# An antibody Fv against YajD, side chain by side chain

The starting design was an antibody Fv modelled against a loop-rich surface of the putative HNH nuclease YajD from Bacillaceae. All structures and binding effects here come from computation rather than measurement.

Target, possibly one domain of the protein: MNIKKRCGKIGCKALIGIKETYCSQHKNYNHKRYEQIRTSTEEGRAYKRFYDTKEWKSLRYQAMLRDGFICVCCGKEAKVCDHIIPTKVRWDLRLDINNTQSLCFECHNKKTKQDKIKYNL

Starting design: VH: QVQLVQSGAEVKKPGASVKVSCKASGYTFTRSIIHWVRQAPGQGLEWVGWISGYSGKTFYAQKFRGRVTMTRDTSISTAYMELSRLRSDDTAVYYCARYVTIPFGPVRYLDPWGRGTLVTVSS VL: QAVLTQPPSVSGAPGQRVTISCTGSSSNIGGIQAVHWYQQLPGTAPKLLIYENNQRPSGVPDRFSGSKSGTSASLAITGLQAEDEADYYCQSFENNAGPAVFGGGTQLTVL

Binder residues are marked HC (heavy chain) or LC (light chain), and unmarked residues belong to the target. Numbering is sequential along each chain.

The heavy chain's first two CDR loops covered the target from L65 to G75. CDR-H3 reached V72, C73, Q101 and K111, and placed HC R108 beside another positive charge, R66. The light chain gathered around N98.

## CDR-H3 and its surroundings

The first design combined HC S55->R + HC R108->G. The serine had grazed G68, while the arginine lay against R66 and hydrogen-bonded to the T100 backbone. Predicted affinity fell, and no reliable pose emerged. Losing the arginine's contacts is a plausible cause, but the two replacements cannot be separated.

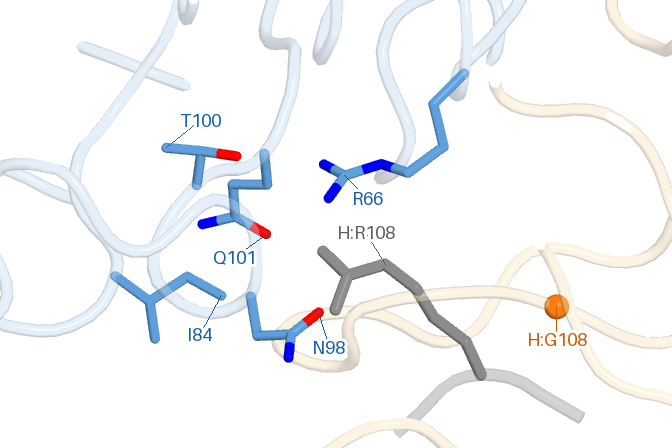
HC R108->G is shown with the old side chain gray, the new residue orange, and target R66, I84, N98, T100 and Q101 blue. In every panel, a dashed line is a polar contact in that particular model; the text goes by what most predictions agree on, which may be fewer bonds.

HC F104->N replaced a ring that rested on C73, Q101 and K111. This design came out ahead in the prediction and became the best design so far. The asparagine kept a backbone hydrogen bond to Q101, added a side-chain bond to it, and still touched K111. A small amide probably suits this polar spot better than a hydrophobic ring.

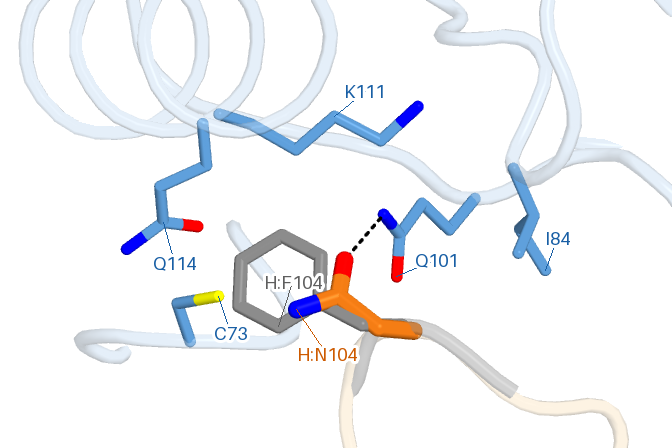
HC F104->N is shown with target C73, I84, Q101, K111 and Q114.

On that background came HC R108->D + LC N95->L. The arginine now also formed a salt bridge with D67, and the asparagine touched I97 and hydrogen-bonded to N98. The result was a large predicted loss, with no dependable pose. An acid near D67 could be repelled, and leucine's side chain cannot hydrogen-bond, so either might have contributed.

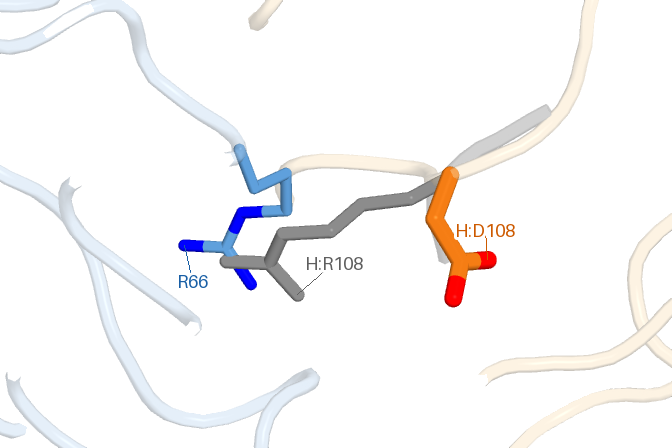
HC R108->D appears with target R66, the old binder overlaid on the new pose.

HC Y99->E changed a tyrosine that only brushed R66 and D67. Predicted affinity fell sharply, and the binder's placement became uncertain. Such light contacts explain little, though the ring may support the loop, or glutamate may sit poorly near D67.

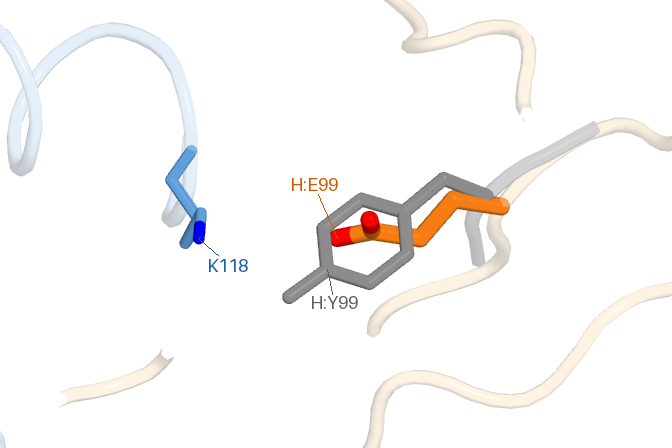
HC Y99->E appears with target K118, the old binder overlaid on the new pose.

HC P103->N exchanged a proline lying against C73. The design underperformed in silico and gave no trustworthy pose. Proline restricts the backbone, so it may have held the loop tip in shape.

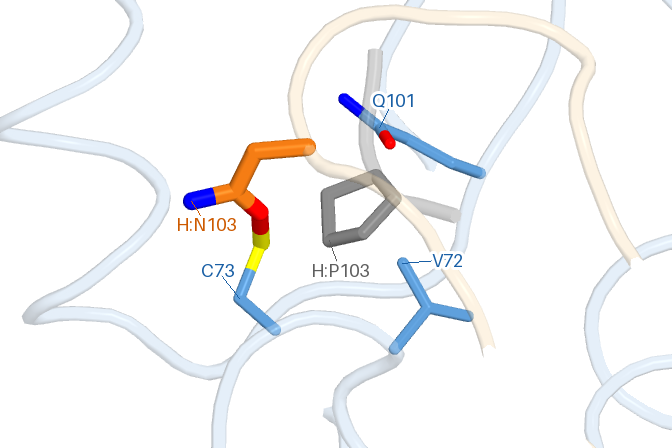
HC P103->N is shown with target V72, C73 and Q101.

HC R108->E reversed the charge of the residue that bonded to D67 and the T100 backbone. It was expected to reduce affinity greatly, and its pose was unresolved. Although R66 might seem to invite an acid, pairing with D67 apparently mattered more.

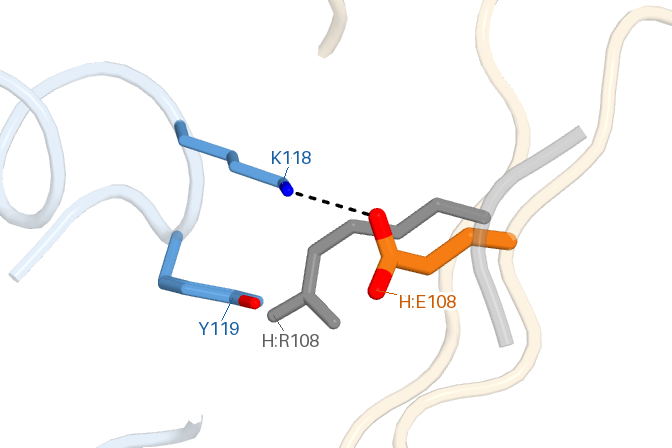
HC R108->E appears with target K118 and Y119, the old binder overlaid on the new pose.

## Around target Q62, I97 and N98

LC A97->G removed a methyl group that touched Q62. Predicted affinity rose, and the replacement joined HC F104->N in the best design so far. Glycine only skimmed Q62 and I97, while HC P103 regained a contact with V72. Extra room or backbone freedom may have let the Fv settle more comfortably.

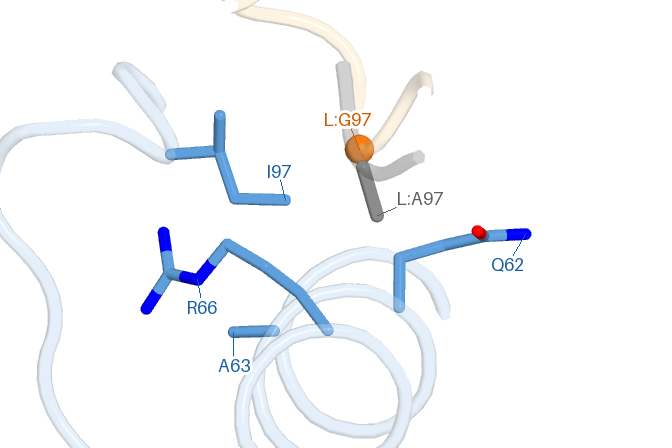
LC A97->G is shown with target Q62, A63, R66 and I97.

LC N95->S shortened a residue that now met I97 through a hydrogen bond between backbones. Predicted affinity was essentially unchanged, and the replacement was not kept. Serine made only glancing contact with Q62 and I97, suggesting that the bond contributed little.

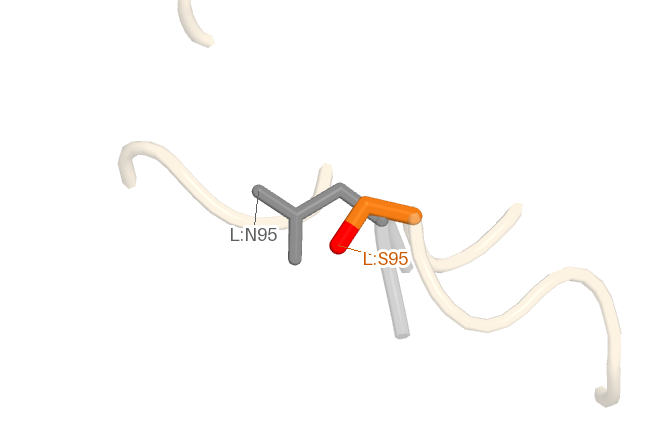
LC N95->S appears with the old binder overlaid on the new pose and no target residue near enough to draw.

HC Y99->Q + LC N96->W altered two lightly engaged residues, the tyrosine near R66 and D67 and the asparagine near Q62 and I97. The pair came out behind in the prediction. Glutamine found no consistent partner, and tryptophan, for all its size, touched no more than asparagine had. The loss fits a supporting role for the tyrosine, but neither replacement was isolated.

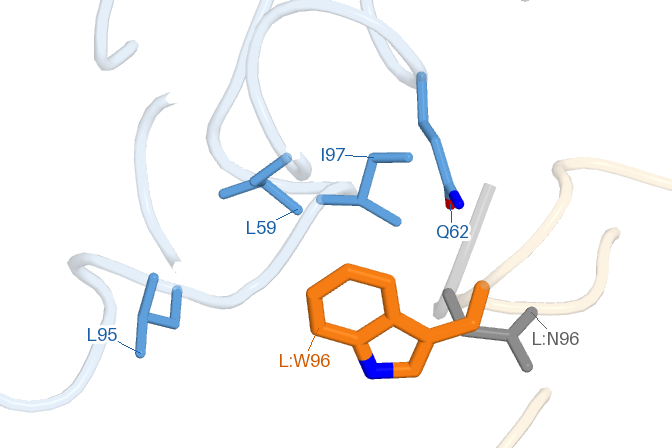
LC N96->W is shown with target L59, Q62, L95 and I97.

LC I32->G took away a hydrophobic side chain that leaned on N98 and N99. A large predicted gain made this the best design so far. The backbones of LC G32 and LC G31 both hydrogen-bonded to N98, and farther off HC T101 gained a bond to the V72 backbone. The isoleucine had probably kept the light-chain backbone away from a polar partner.

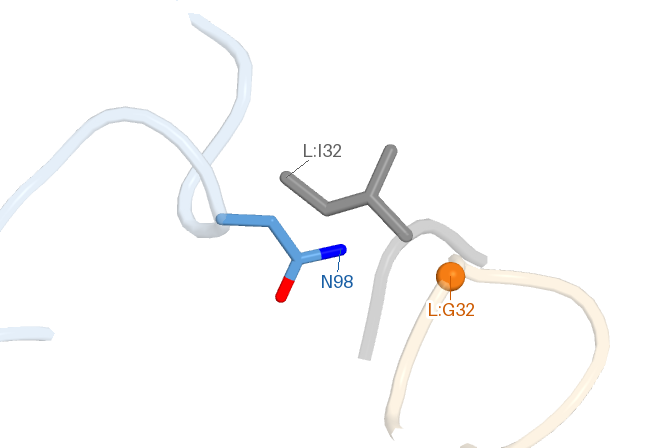
LC I32->G appears with target N98, the old binder overlaid on the new pose.

## Along target L65 to E77

HC W50->Y swapped the aromatic ring lying over G68 for a smaller one. The design came out far behind in the prediction. Tyrosine still covered G68 and added a hydrogen bond to the L65 backbone, but LC G97 lost a backbone bond it had by then formed with R66. Tryptophan's broader ring may help seat both chains.

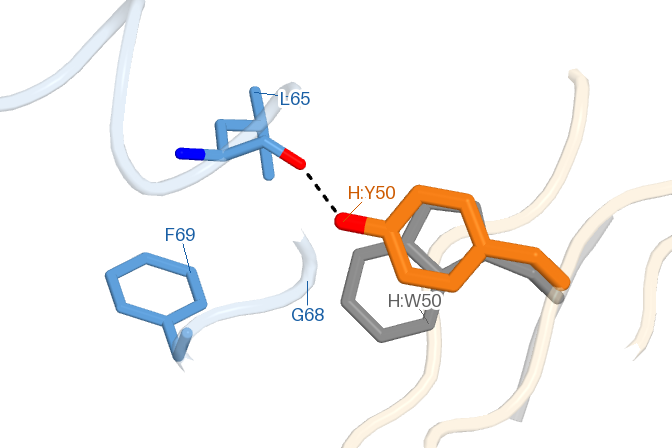
HC W50->Y is shown with target L65, G68 and F69.

In HC R108->Y + LC N95->S, the outgoing arginine had touched R66 and paired with D67, while the asparagine only grazed Q62 and I97. Predicted affinity fell steeply. Tyrosine kept the R66 contact without the salt bridge, and HC T101 lost its bond to V72. Since the serine had been neutral on an earlier background, the arginine replacement is the likelier cause.

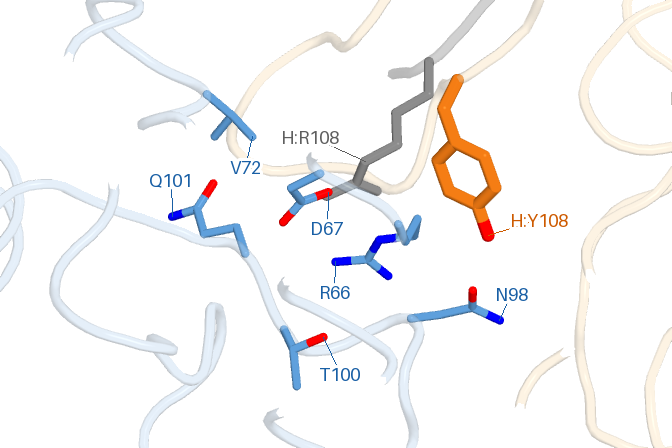
HC R108->Y is shown with target R66, D67, V72, N98, T100 and Q101.

HC R108->D, now on its own, replaced the same partner of R66 and D67. It underperformed badly in silico and could not be placed with confidence. Every design lacking this arginine had lost ground, suggesting that its length and positive charge outweighed any repulsion from R66.

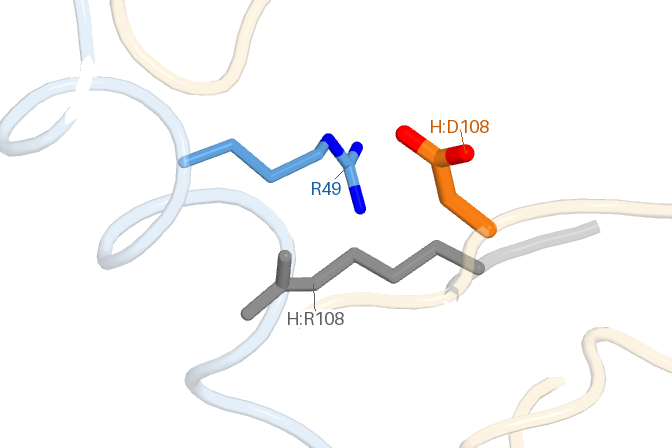
HC R108->D appears with target R49, the old binder overlaid on the new pose.

HC Y54->R + HC T101->R replaced a tyrosine spread across I70, K76 and E77, and a threonine that touched V72 and bonded to its backbone. The pair was expected to enhance affinity, and both were carried forward. HC R54 stayed against I70 and hydrogen-bonded to the G75 backbone. HC R101 still touched V72 and, despite nearby R66, formed a salt bridge with D67 and a bond to the T100 backbone. HC R31 and HC S52 also gained bonds to the target backbone. Arginine's ability to pack along its stem and bond at its tip may explain the gain, though neither replacement can be credited alone.

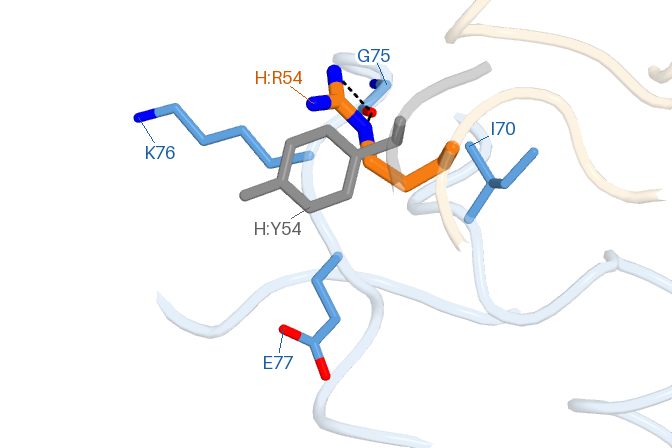
HC Y54->R is shown with target I70, G75, K76 and E77.

HC I33->V trimmed a side chain resting on G68. Predicted affinity held level, and isoleucine stayed. Valine just brushed D67, G68 and I70, so snug packing here seemed dispensable.

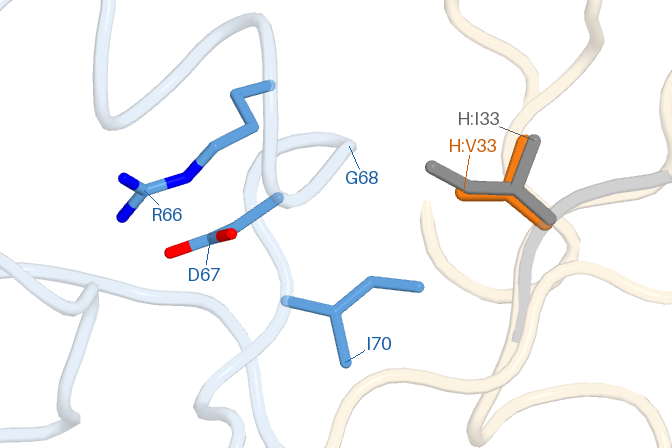
HC I33->V is shown with target R66, D67, G68 and I70.

HC S32->D put a charge where serine had faintly touched I70. This brought a predicted loss. Aspartate made the same faint contact, but HC R101 traded its salt bridge and T100 bond for bonds to the D67 and I70 backbones. The new acid may have drawn that arginine out of position.

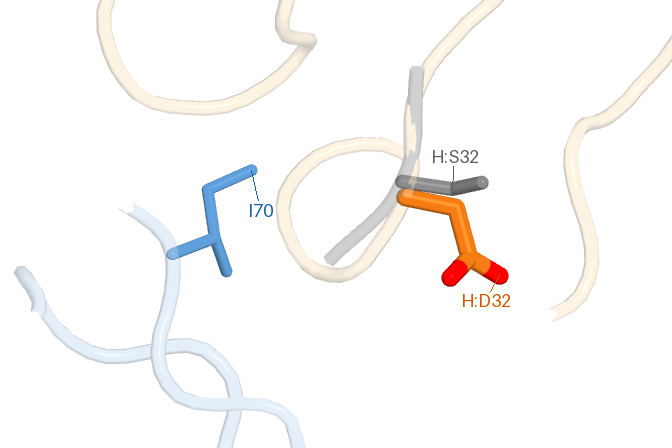
HC S32->D is shown with target I70.

## The interface as a whole

The best design overall carried HC Y54->R + HC T101->R + HC F104->N + LC I32->G + LC A97->G, and it far outperformed the start in silico, with a confidently modelled interface.

Its sequence: VH: QVQLVQSGAEVKKPGASVKVSCKASGYTFTRSIIHWVRQAPGQGLEWVGWISGRSGKTFYAQKFRGRVTMTRDTSISTAYMELSRLRSDDTAVYYCARYVRIPNGPVRYLDPWGRGTLVTVSS VL: QAVLTQPPSVSGAPGQRVTISCTGSSSNIGGGQAVHWYQQLPGTAPKLLIYENNQRPSGVPDRFSGSKSGTSASLAITGLQAEDEADYYCQSFENNGGPAVFGGGTQLTVL

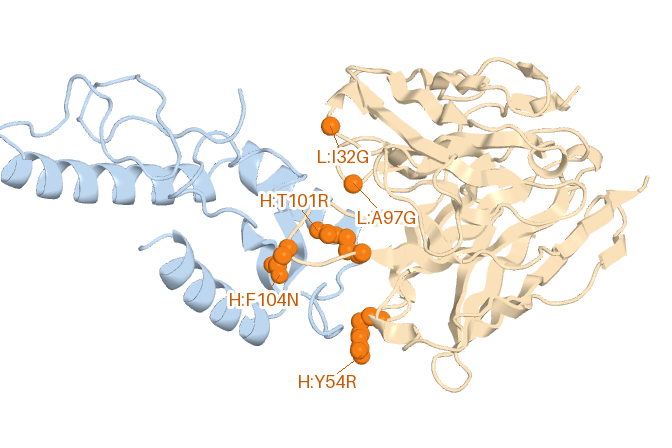
The whole final complex shows the target in pale blue and the binder in pale orange, with side chains that differ from the start as orange spheres.

The predictions favor a binder built around CDR-H3, with arginines at HC 101 and 108 near target D67, a small amide at HC 104 for Q101, and HC Y99 and HC P103 retained. Along the L65 to G75 stretch, they favor tryptophan at HC 50 and, at least alongside HC R101, arginine at HC 54. In the light chain they prefer glycine at LC 97 and especially LC 32, where the backbone can meet N98. Conservative replacements at HC 33 and LC 95 appear tolerated. The things to avoid are acids at HC 32, 99 and 108, tyrosine at HC 50, and hydrophobic bulk at HC 104 and LC 32, where the target offers hydrogen bonds.